# An antibody Fv against a YdhG-like domain

The antibody covered a mostly helical surface of a YdhG-like domain-containing protein from Alphaproteobacteria, where acidic side chains lay beside arginines and a small nonpolar patch. Nothing was measured: all structures and outcomes here came from computational prediction.

Target sequence: MGKSQTVEEFLSALSHRRIDDIRALRRILLGVDPGVSERIKWNAPSFCWAGDDRITMRLHPGDRLELILHRGVKTKDASTFRFVDPTGRIEWAAPDRGVVRINDPEADIEELVALAKAWFAATA

Starting Fv: VH: EVKLLESGGGLVQPGGSQKLSCAASGFPFDLYRMSWVRQAPGKGLEWIGEIRATSGSTNYTPSLKDKFIISRDNAKNTLYLQMSKVRSEDTALYYCARMRGNYVDYWGQGTTLTVSS VL: DIVMTQAAFSNPVTLGTSASISCRSSKSLLSSDGKYALYWYLQKPGQSPQLLIYQASKRNSGVPDRFSSSGSGTDFTLRISRVEAEDVGVYYCAQGLEGPLTFGGGTKLEIK

Backbone model:
């Protein structure tokens, strides 16, 4: 059985109009903390903290570039989960699952770092 | 604090080549888009071009495209401007600039290129 | 290219009074995200430019609140209340909607 596809292998094969933005966003998210790791999940780059996926890109259809903020694949009780959004940019799909649309990651570096740090901390 | 320090200016003969450098510190250089802007003596500001942080993709003011090459070395936190076939109208103060998306948010102090006949 | 137009000089002002500097673009600077890609810079004598206003109305960190900016579409105004001697210099507007980035010709603030 072959080895799982790396994020770099995935990106190198990806046909996406916003590939330069995707690579910039990946670099920003990896730089948030040395403990952040990456893998492919849901057919997209995913950033893991404290043993599970927490922030996963959504790249389809078309030229979509979004971050999905979530608590991993296993359903968790969200009835008491609370998160104070430091950016005001999260569009909530559930109390513990949000979507952030990315227009230009190189315009929002400090904001994106702050958001990712807060989300990783809240979901640790 | 953000610090941008240009070097490599000086006197250059018409038709010659020159390479300018900009040493960056105080911010994660490898995450930021960078640009060069110049200012001829007594004149306004002219954007030369930009370079993306990760991909290294460049965009230039169209009239300057074939004259300038912008490059960067993220391991050394350094931005470069390579100039070729310089002419007297290239005499200017050259600024290193940090971009925040589509605008400059920090400027270096500049380095002067003088093209002598 | 988007052309940015400024008068070369402001009307002279007395210290402590208000000044206004106008900027006009050759097309609307409204971006698809609903924000204006209009920026203001000050270049004090002998210094490099510094950012004053971004996205047409937001002050950069450390910029005094006596600086404000308004406008929409193609017409923008920088206003300086209570002008101080340190405000002397050349004010540039710039657009970031479309490459190449372009600057106005600059407006020199004059004190009576």
């Amino acid at each position: 059985m072959g080895k799982s596809q790396t994020v770099e292998e995935f990106l190198s094969a990806l046909s996406h109009r916003r590939i330069d933005d995707i690579r910039a966003l990946r670099r920003i998210l990896l730089g948030v903390d040395p403990g952040v790791s990456e893998r492919i999940k849901w057919n997209a780059p995913s950033f893991c903290w404290a043993g599970d996926d927490r922030i996963t890109m959504r790249l389809h259809p078309g030229d979509r570039l979004e971050l999905i903020l979530h608590r991993g694949v296993k359903t968790k009780d969200a009835s008491t989960f609370r998160f104070v959004d430091p950016t005001g940019r999260i569009e909530w799909a559930a109390p513990d699952r949000g979507v952030v649309r990315i227009n230009d990651p190189e315009a929002d570096i400090e904001e994106l770092v702050a958001l990712a740090k807060a989300w990783f901390a809240a979901t640790a | 604090e953000v610090k941008l320090l240009e070097s490599g200016g000086g006197l250059v003969q018409p038709g010659g080549s020159q390479k300018l450098s900009c040493a960056a510190s105080g911010f994660p250089f490898d995450l930021y888009r960078m640009s060069w802007v110049r200012q001829a003596p007594g004149k306004g500001l002219e954007w030369i071009g930009e370079i993306r942080a990760t991909s290294g993709s460049t965009n230039y003011t169209p009239s300057l495209k074939d004259k300038f090459i912008i490059s960067r070395d993220n391991a050394k936190n350094t931005l470069y401007l390579q100039m070729s076939k310089v002419r007297s109208e290239d005499t200017a103060l050259y600024y290193c600039a940090r971009m925040r998306g589509n605008y400059v948010d920090y400027w270096g102090q500049g380095t002067t290129l003088t093209v002598s006949s | 290219d988007i052309v940015m137009t400024q008068a070369a000089f402001s009307n002279p002002v007395t210290l402590g009074t208000s000044a206004s500097i106008s900027c006009r673009s050759s097309k609307s600077l409204l971006s698809s995200d609903g924000k204006y890609a209009l920026y203001w810079y000050l270049q004090k004598p002998g210094q490099s430019p510094q950012l004053l206003i971004y996205q047409a109305s937001k002050r950069n960190s450390g910029v005094p609140d006596r600086f404000s900016s308004s406008g929409s579409g193609t017409d923008f105004t920088l206003r300086i209340s209570r002008v101080e001697a340190e405000d002397v210099g050349v004010y540039y507007c710039a657009q970031g909607l479309e490459g190449p980035l372009t600057f106005g010709g600059g407006t020199k603030l004059e004190i009576k």

Heavy- and light-chain residues carry the prefixes H: and L:, target residues have none, and numbering is sequential along each chain.

## CDR-H1 and the acidic surface

Round 1 combined Y to D at position H:32 with S to G at position H:55. The tyrosine had rested against I109 and the serine against D20. The pair was predicted to be strongly deleterious, and the antibody could not be placed reliably. A carboxylate near nonpolar I109 and acidic E110 was a plausible cause, though the glycine may have contributed.

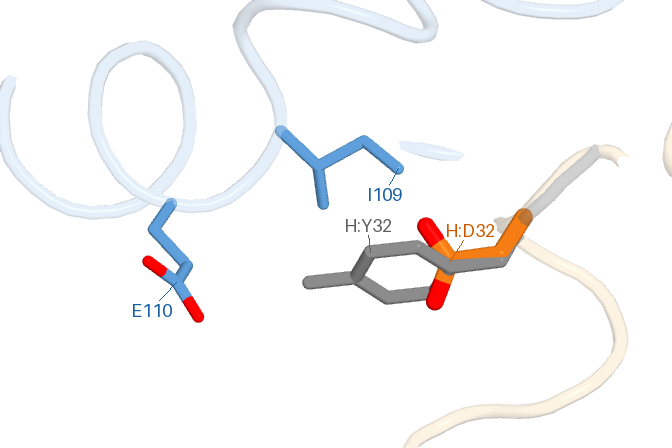
Y to D at position H:32, laid onto the earlier pose near I109 and E110, with the old side chain gray, the new one orange and target residues blue. The close-ups each come from a single predicted structure, whose polar contacts are dashed; the text counts only contacts that most of the models share.

Round 2 paired Y to F at position H:32, beside I109, with R to K at position H:33, where arginine formed salt bridges with D104 and E106. This variant was a far poorer predicted binder, with an uncertain pose. Phenylalanine lacks the hydroxyl, and lysine bridges two carboxylates less readily than arginine; either loss could have mattered.

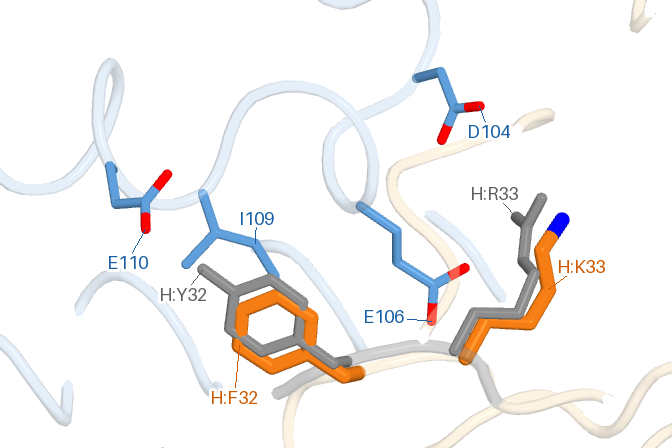
Y to F at position H:32 and R to K at position H:33, with D104, E106, I109 and E110.

In round 3, R to S at position H:33 accompanied R to I at position H:100. The first arginine had engaged D104 and E106, while the second lay against A107 and paired with E110. The mutations were predicted to weaken binding greatly and left no dependable complex, probably because two positive charges vanished opposite an acidic surface. The starting design stayed in place.

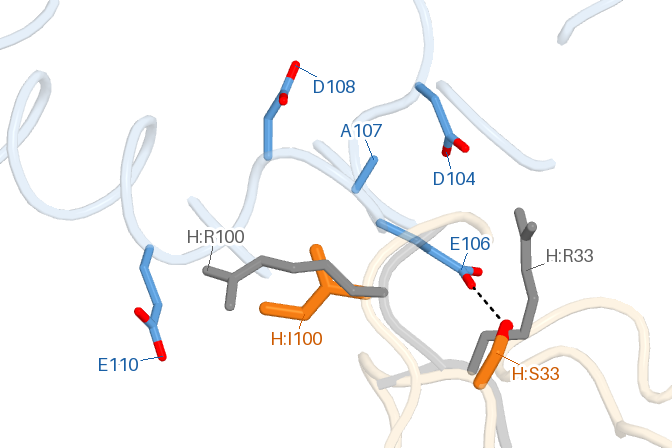
R to I at position H:100 and R to S at position H:33, with D104, E106, A107, D108 and E110.

## CDR-H2 and CDR-H3 around D20 and E106

Round 4 tested A to G at position H:53, whose backbone hydrogen-bonded to E106. It was predicted to be beneficial, and the variant became the best design so far. The backbone bond persisted, H:R52 gained contact with D20, and H:S55 formed a hydrogen bond to that aspartate. Removing the methyl group may have let the loop settle closer.

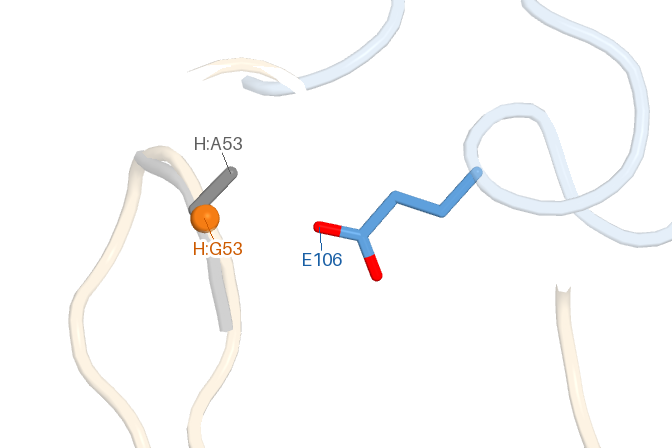
A to G at position H:53, with E106.

Round 5 introduced R to V at position H:33, the partner of D104 and E106, and G to L at position H:101, which shared a backbone-to-backbone hydrogen bond with E106. The result was expected to be a much weaker binder, and its placement was unresolved. Valine cannot form salt bridges, and leucine may have crowded the close backbone approach.

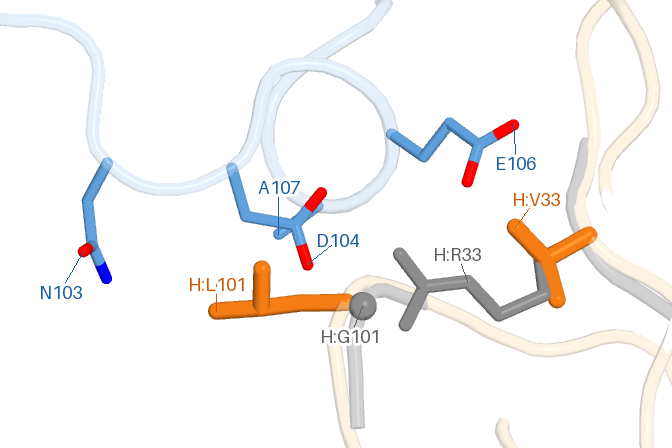
G to L at position H:101 and R to V at position H:33, laid onto the earlier pose near N103, D104, E106 and A107.

Round 6 brought S to Q at position H:57, which by then hydrogen-bonded to D20, and R to F at position H:100, which contacted A107 and E110. Together they were predicted to be highly deleterious, with no trustworthy pose. Phenylalanine could not replace the salt bridge, and glutamine may have been too long for the serine's role.

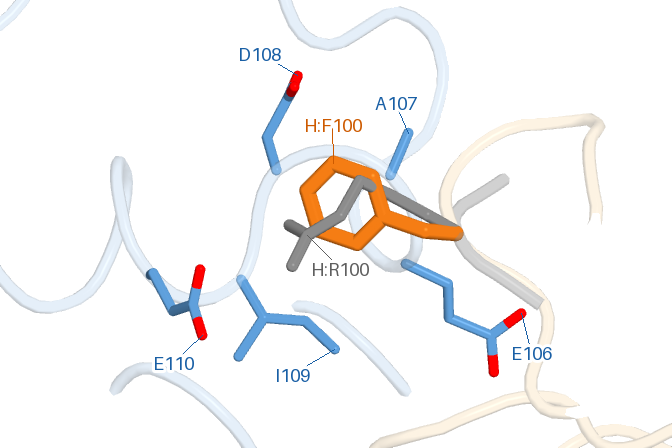
R to F at position H:100, laid onto the earlier pose near E106, A107, D108, I109 and E110.

## The surface around R27 and I109

Round 7 joined L to Y at position H:31 with T to V at position H:54. The leucine had lain across R27, I28 and I109, and the threonine against R23. This was a better predicted binder, so both mutations were carried forward. Tyrosine kept all of leucine's partners, valine reached R27 as well as R23, and H:D30 nestled against R27. Fuller packing along the arginines' aliphatic stems may explain the gain, but neither mutation was tested alone.

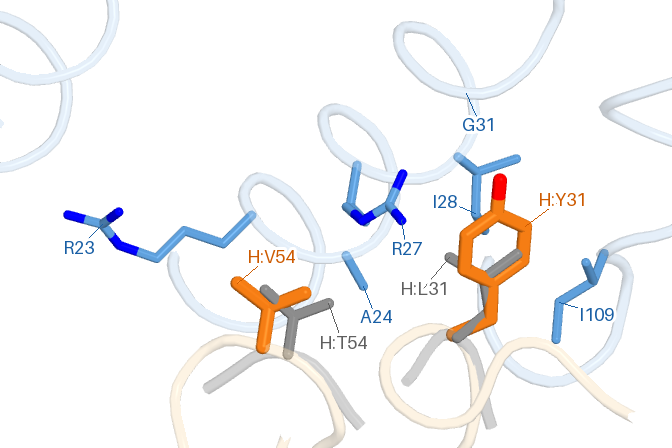
L to Y at position H:31 and T to V at position H:54, with R23, A24, R27, I28, G31 and I109.

Round 8 made D to G at position H:30, the salt-bridge partner of R27, and S to I at position H:57, the hydrogen-bond partner of D20. They were predicted to weaken binding sharply, and no clear arrangement emerged. Neither replacement could supply the original polar interaction, so both were possible causes.

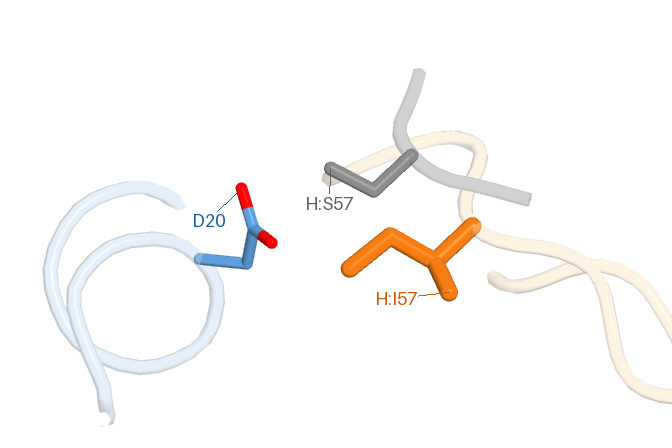
S to I at position H:57, with D20.

In round 9 the sole mutation was Y to L at position H:32, where tyrosine touched I109 and now also hydrogen-bonded to E110. The variant was expected to be a far weaker binder and could not be positioned with confidence. Hydrophobicity alone seemed insufficient: like aspartate and phenylalanine earlier, leucine lacked a ring bearing a hydrogen-bond donor.

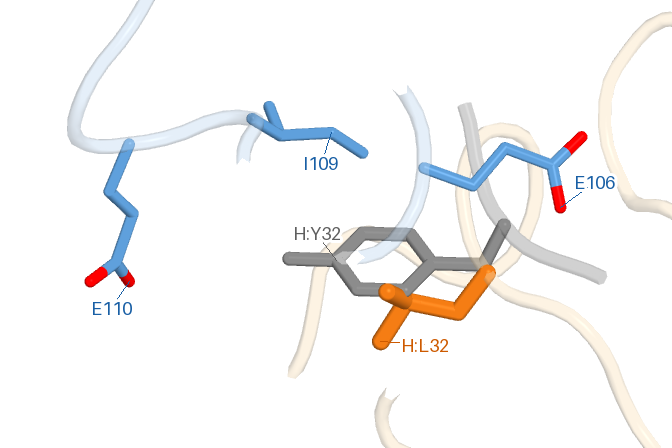
Y to L at position H:32, with E106, I109 and E110.

Round 10 tried D to Q at position H:30, where aspartate leaned on R27 and paired with its charge. This was predicted to be severely deleterious, leaving the pose in doubt. Glutamine is polar but, like glycine, neutral, which suggested that the negative charge mattered.

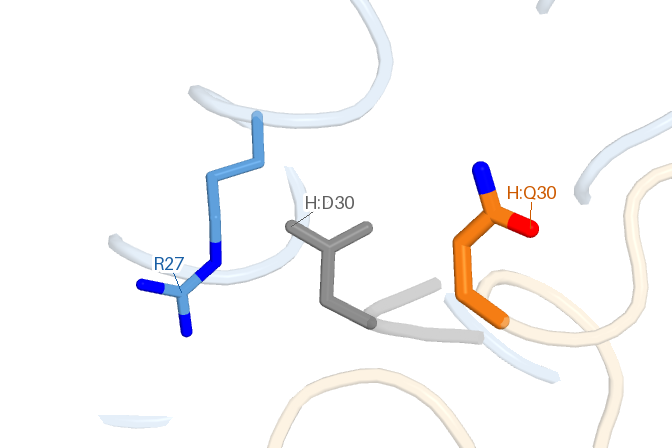
D to Q at position H:30, with R27.

## From E106 to the edges of the site

Round 11 made G to K at position H:101, whose backbone met that of E106. Despite the acidic neighborhood, the variant was a much poorer predicted binder, without a credible complex. Together with the leucine variant, this suggested little room for a bulky side chain, whatever its charge.

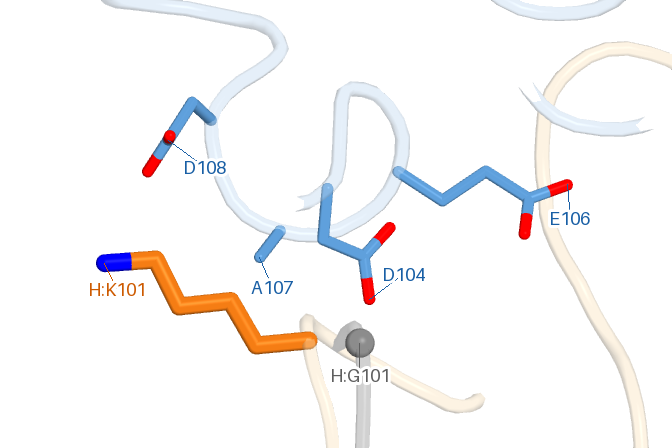
G to K at position H:101, laid onto the earlier pose near D104, E106, A107 and D108.

Round 12 combined R to W at position H:52 with R to Y at position H:100. H:R52 had touched D20 and formed salt bridges with D21 and E106; H:R100 had engaged A107 and E110. The pair was predicted to weaken binding drastically, and the modelled placement was unreliable. Bulky neutral rings probably could not substitute for charge pairing.

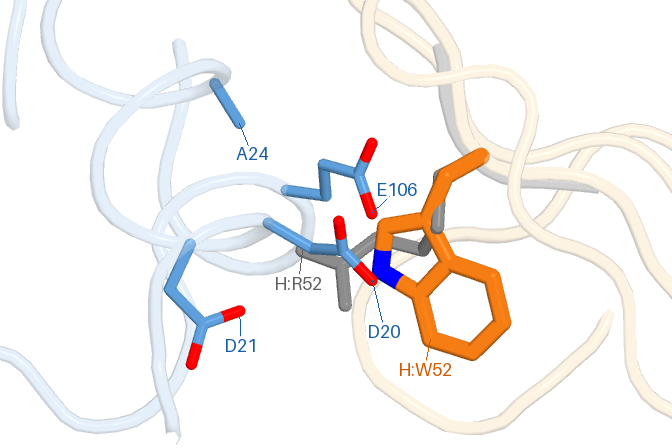
R to W at position H:52, laid onto the earlier pose near D20, D21, A24 and E106.

Round 13 paired M to K at position H:99 with D to E at position L:33. The methionine had only grazed E106, and the aspartate had merely brushed N103. The combination was predicted to strengthen binding and became the best design so far. L:E33 lay against N103 and hydrogen-bonded to it, plausibly thanks to its extra methylene. H:K99 made no consistent target contact, although its charge might have suited the acidic surface. Their contributions were not separated.

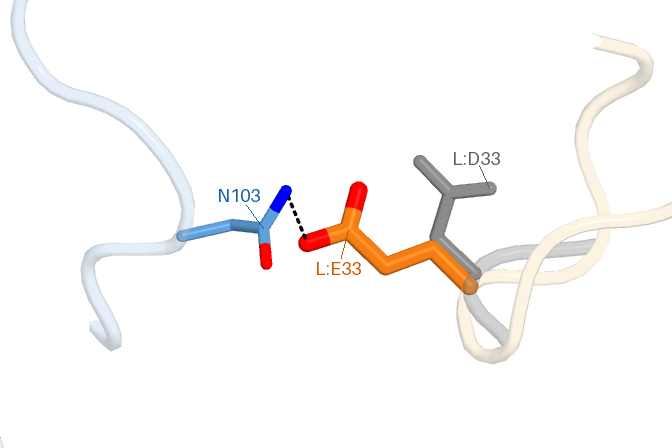
D to E at position L:33, with N103.

Round 14 tested R to Y at position H:33, where arginine bridged D104 and E106 and rested on the latter. The variant was expected to be a much weaker binder. Tyrosine still touched E106, but the salt bridges disappeared, along with the H:G53 hydrogen bond, the packing of H:R52 against E106 and that of H:V54 against R23. Arginine's charged, forked tip, which lysine, serine and valine also lacked, appeared to steady the neighboring loop as well.

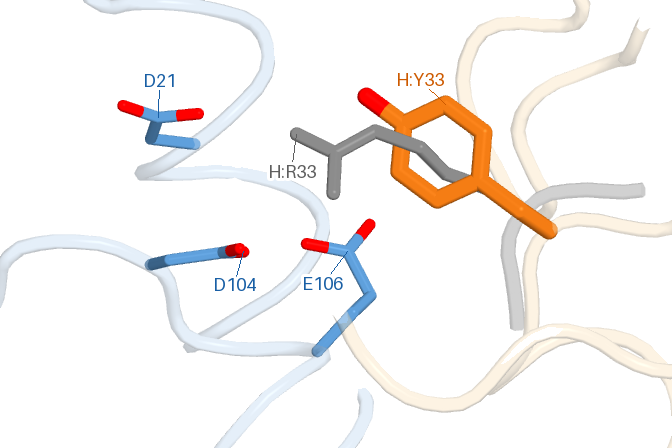
R to Y at position H:33, with D21, D104 and E106.

Round 15 made Y to D at position H:31, which covered R27, I28 and I109. It was predicted to be strongly deleterious, and no convincing pose remained. Although R27 offered a positive charge, a short carboxylate probably suited the two isoleucines far less than leucine or tyrosine had.

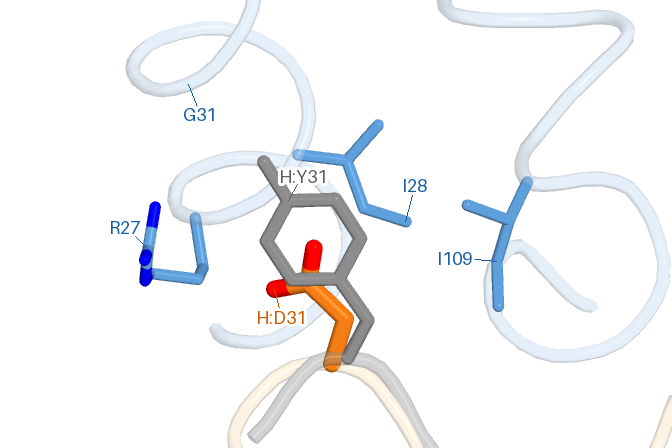
Y to D at position H:31, laid onto the earlier pose near R27, I28, G31 and I109.

## The interface as a whole

The best design overall came from round 13 and carried H:Y31, H:G53, H:V54, H:K99 and L:E33. It was a far better predicted binder than the start, with a confidently modelled interface.

Final Fv: VH: EVKLLESGGGLVQPGGSQKLSCAASGFPFDYYRMSWVRQAPGKGLEWIGEIRGVSGSTNYTPSLKDKFIISRDNAKNTLYLQMSKVRSEDTALYYCARKRGNYVDYWGQGTTLTVSS VL: DIVMTQAAFSNPVTLGTSASISCRSSKSLLSSEGKYALYWYLQKPGQSPQLLIYQASKRNSGVPDRFSSSGSGTDFTLRISRVEAEDVGVYYCAQGLEGPLTFGGGTKLEIK

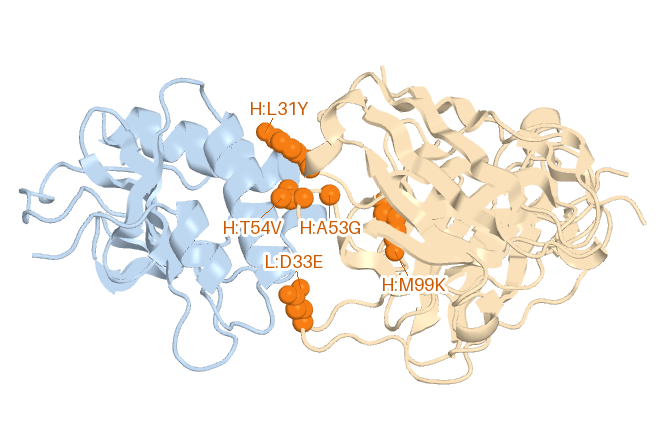
The final complex, with the target pale blue, the binder pale orange and side chains that differ from the start as orange spheres.

The predictions favored arginines facing the target's acids: H:R33 at D104 and E106, H:R52 at D21 and E106, and H:R100 at E110, although only H:R33 was ever mutated alone. They also favored aspartate at H:30 opposite R27, a large hydrophobic or aromatic side chain at H:31 over I28 and I109, and tyrosine at H:32 to serve both I109 and E110. Glycines at H:53 and H:101 suited the backbone bonds to E106.

With support only from paired mutations, the predictions favored valine at H:54 against R23 and R27, small serines at H:55 and H:57 beside D20, and glutamate at L:33 reaching N103, accompanied by lysine at H:99. The changes to avoid were neutralizing salt-bridge partners, placing carboxylates against the isoleucines and adding bulk where the backbone approached E106.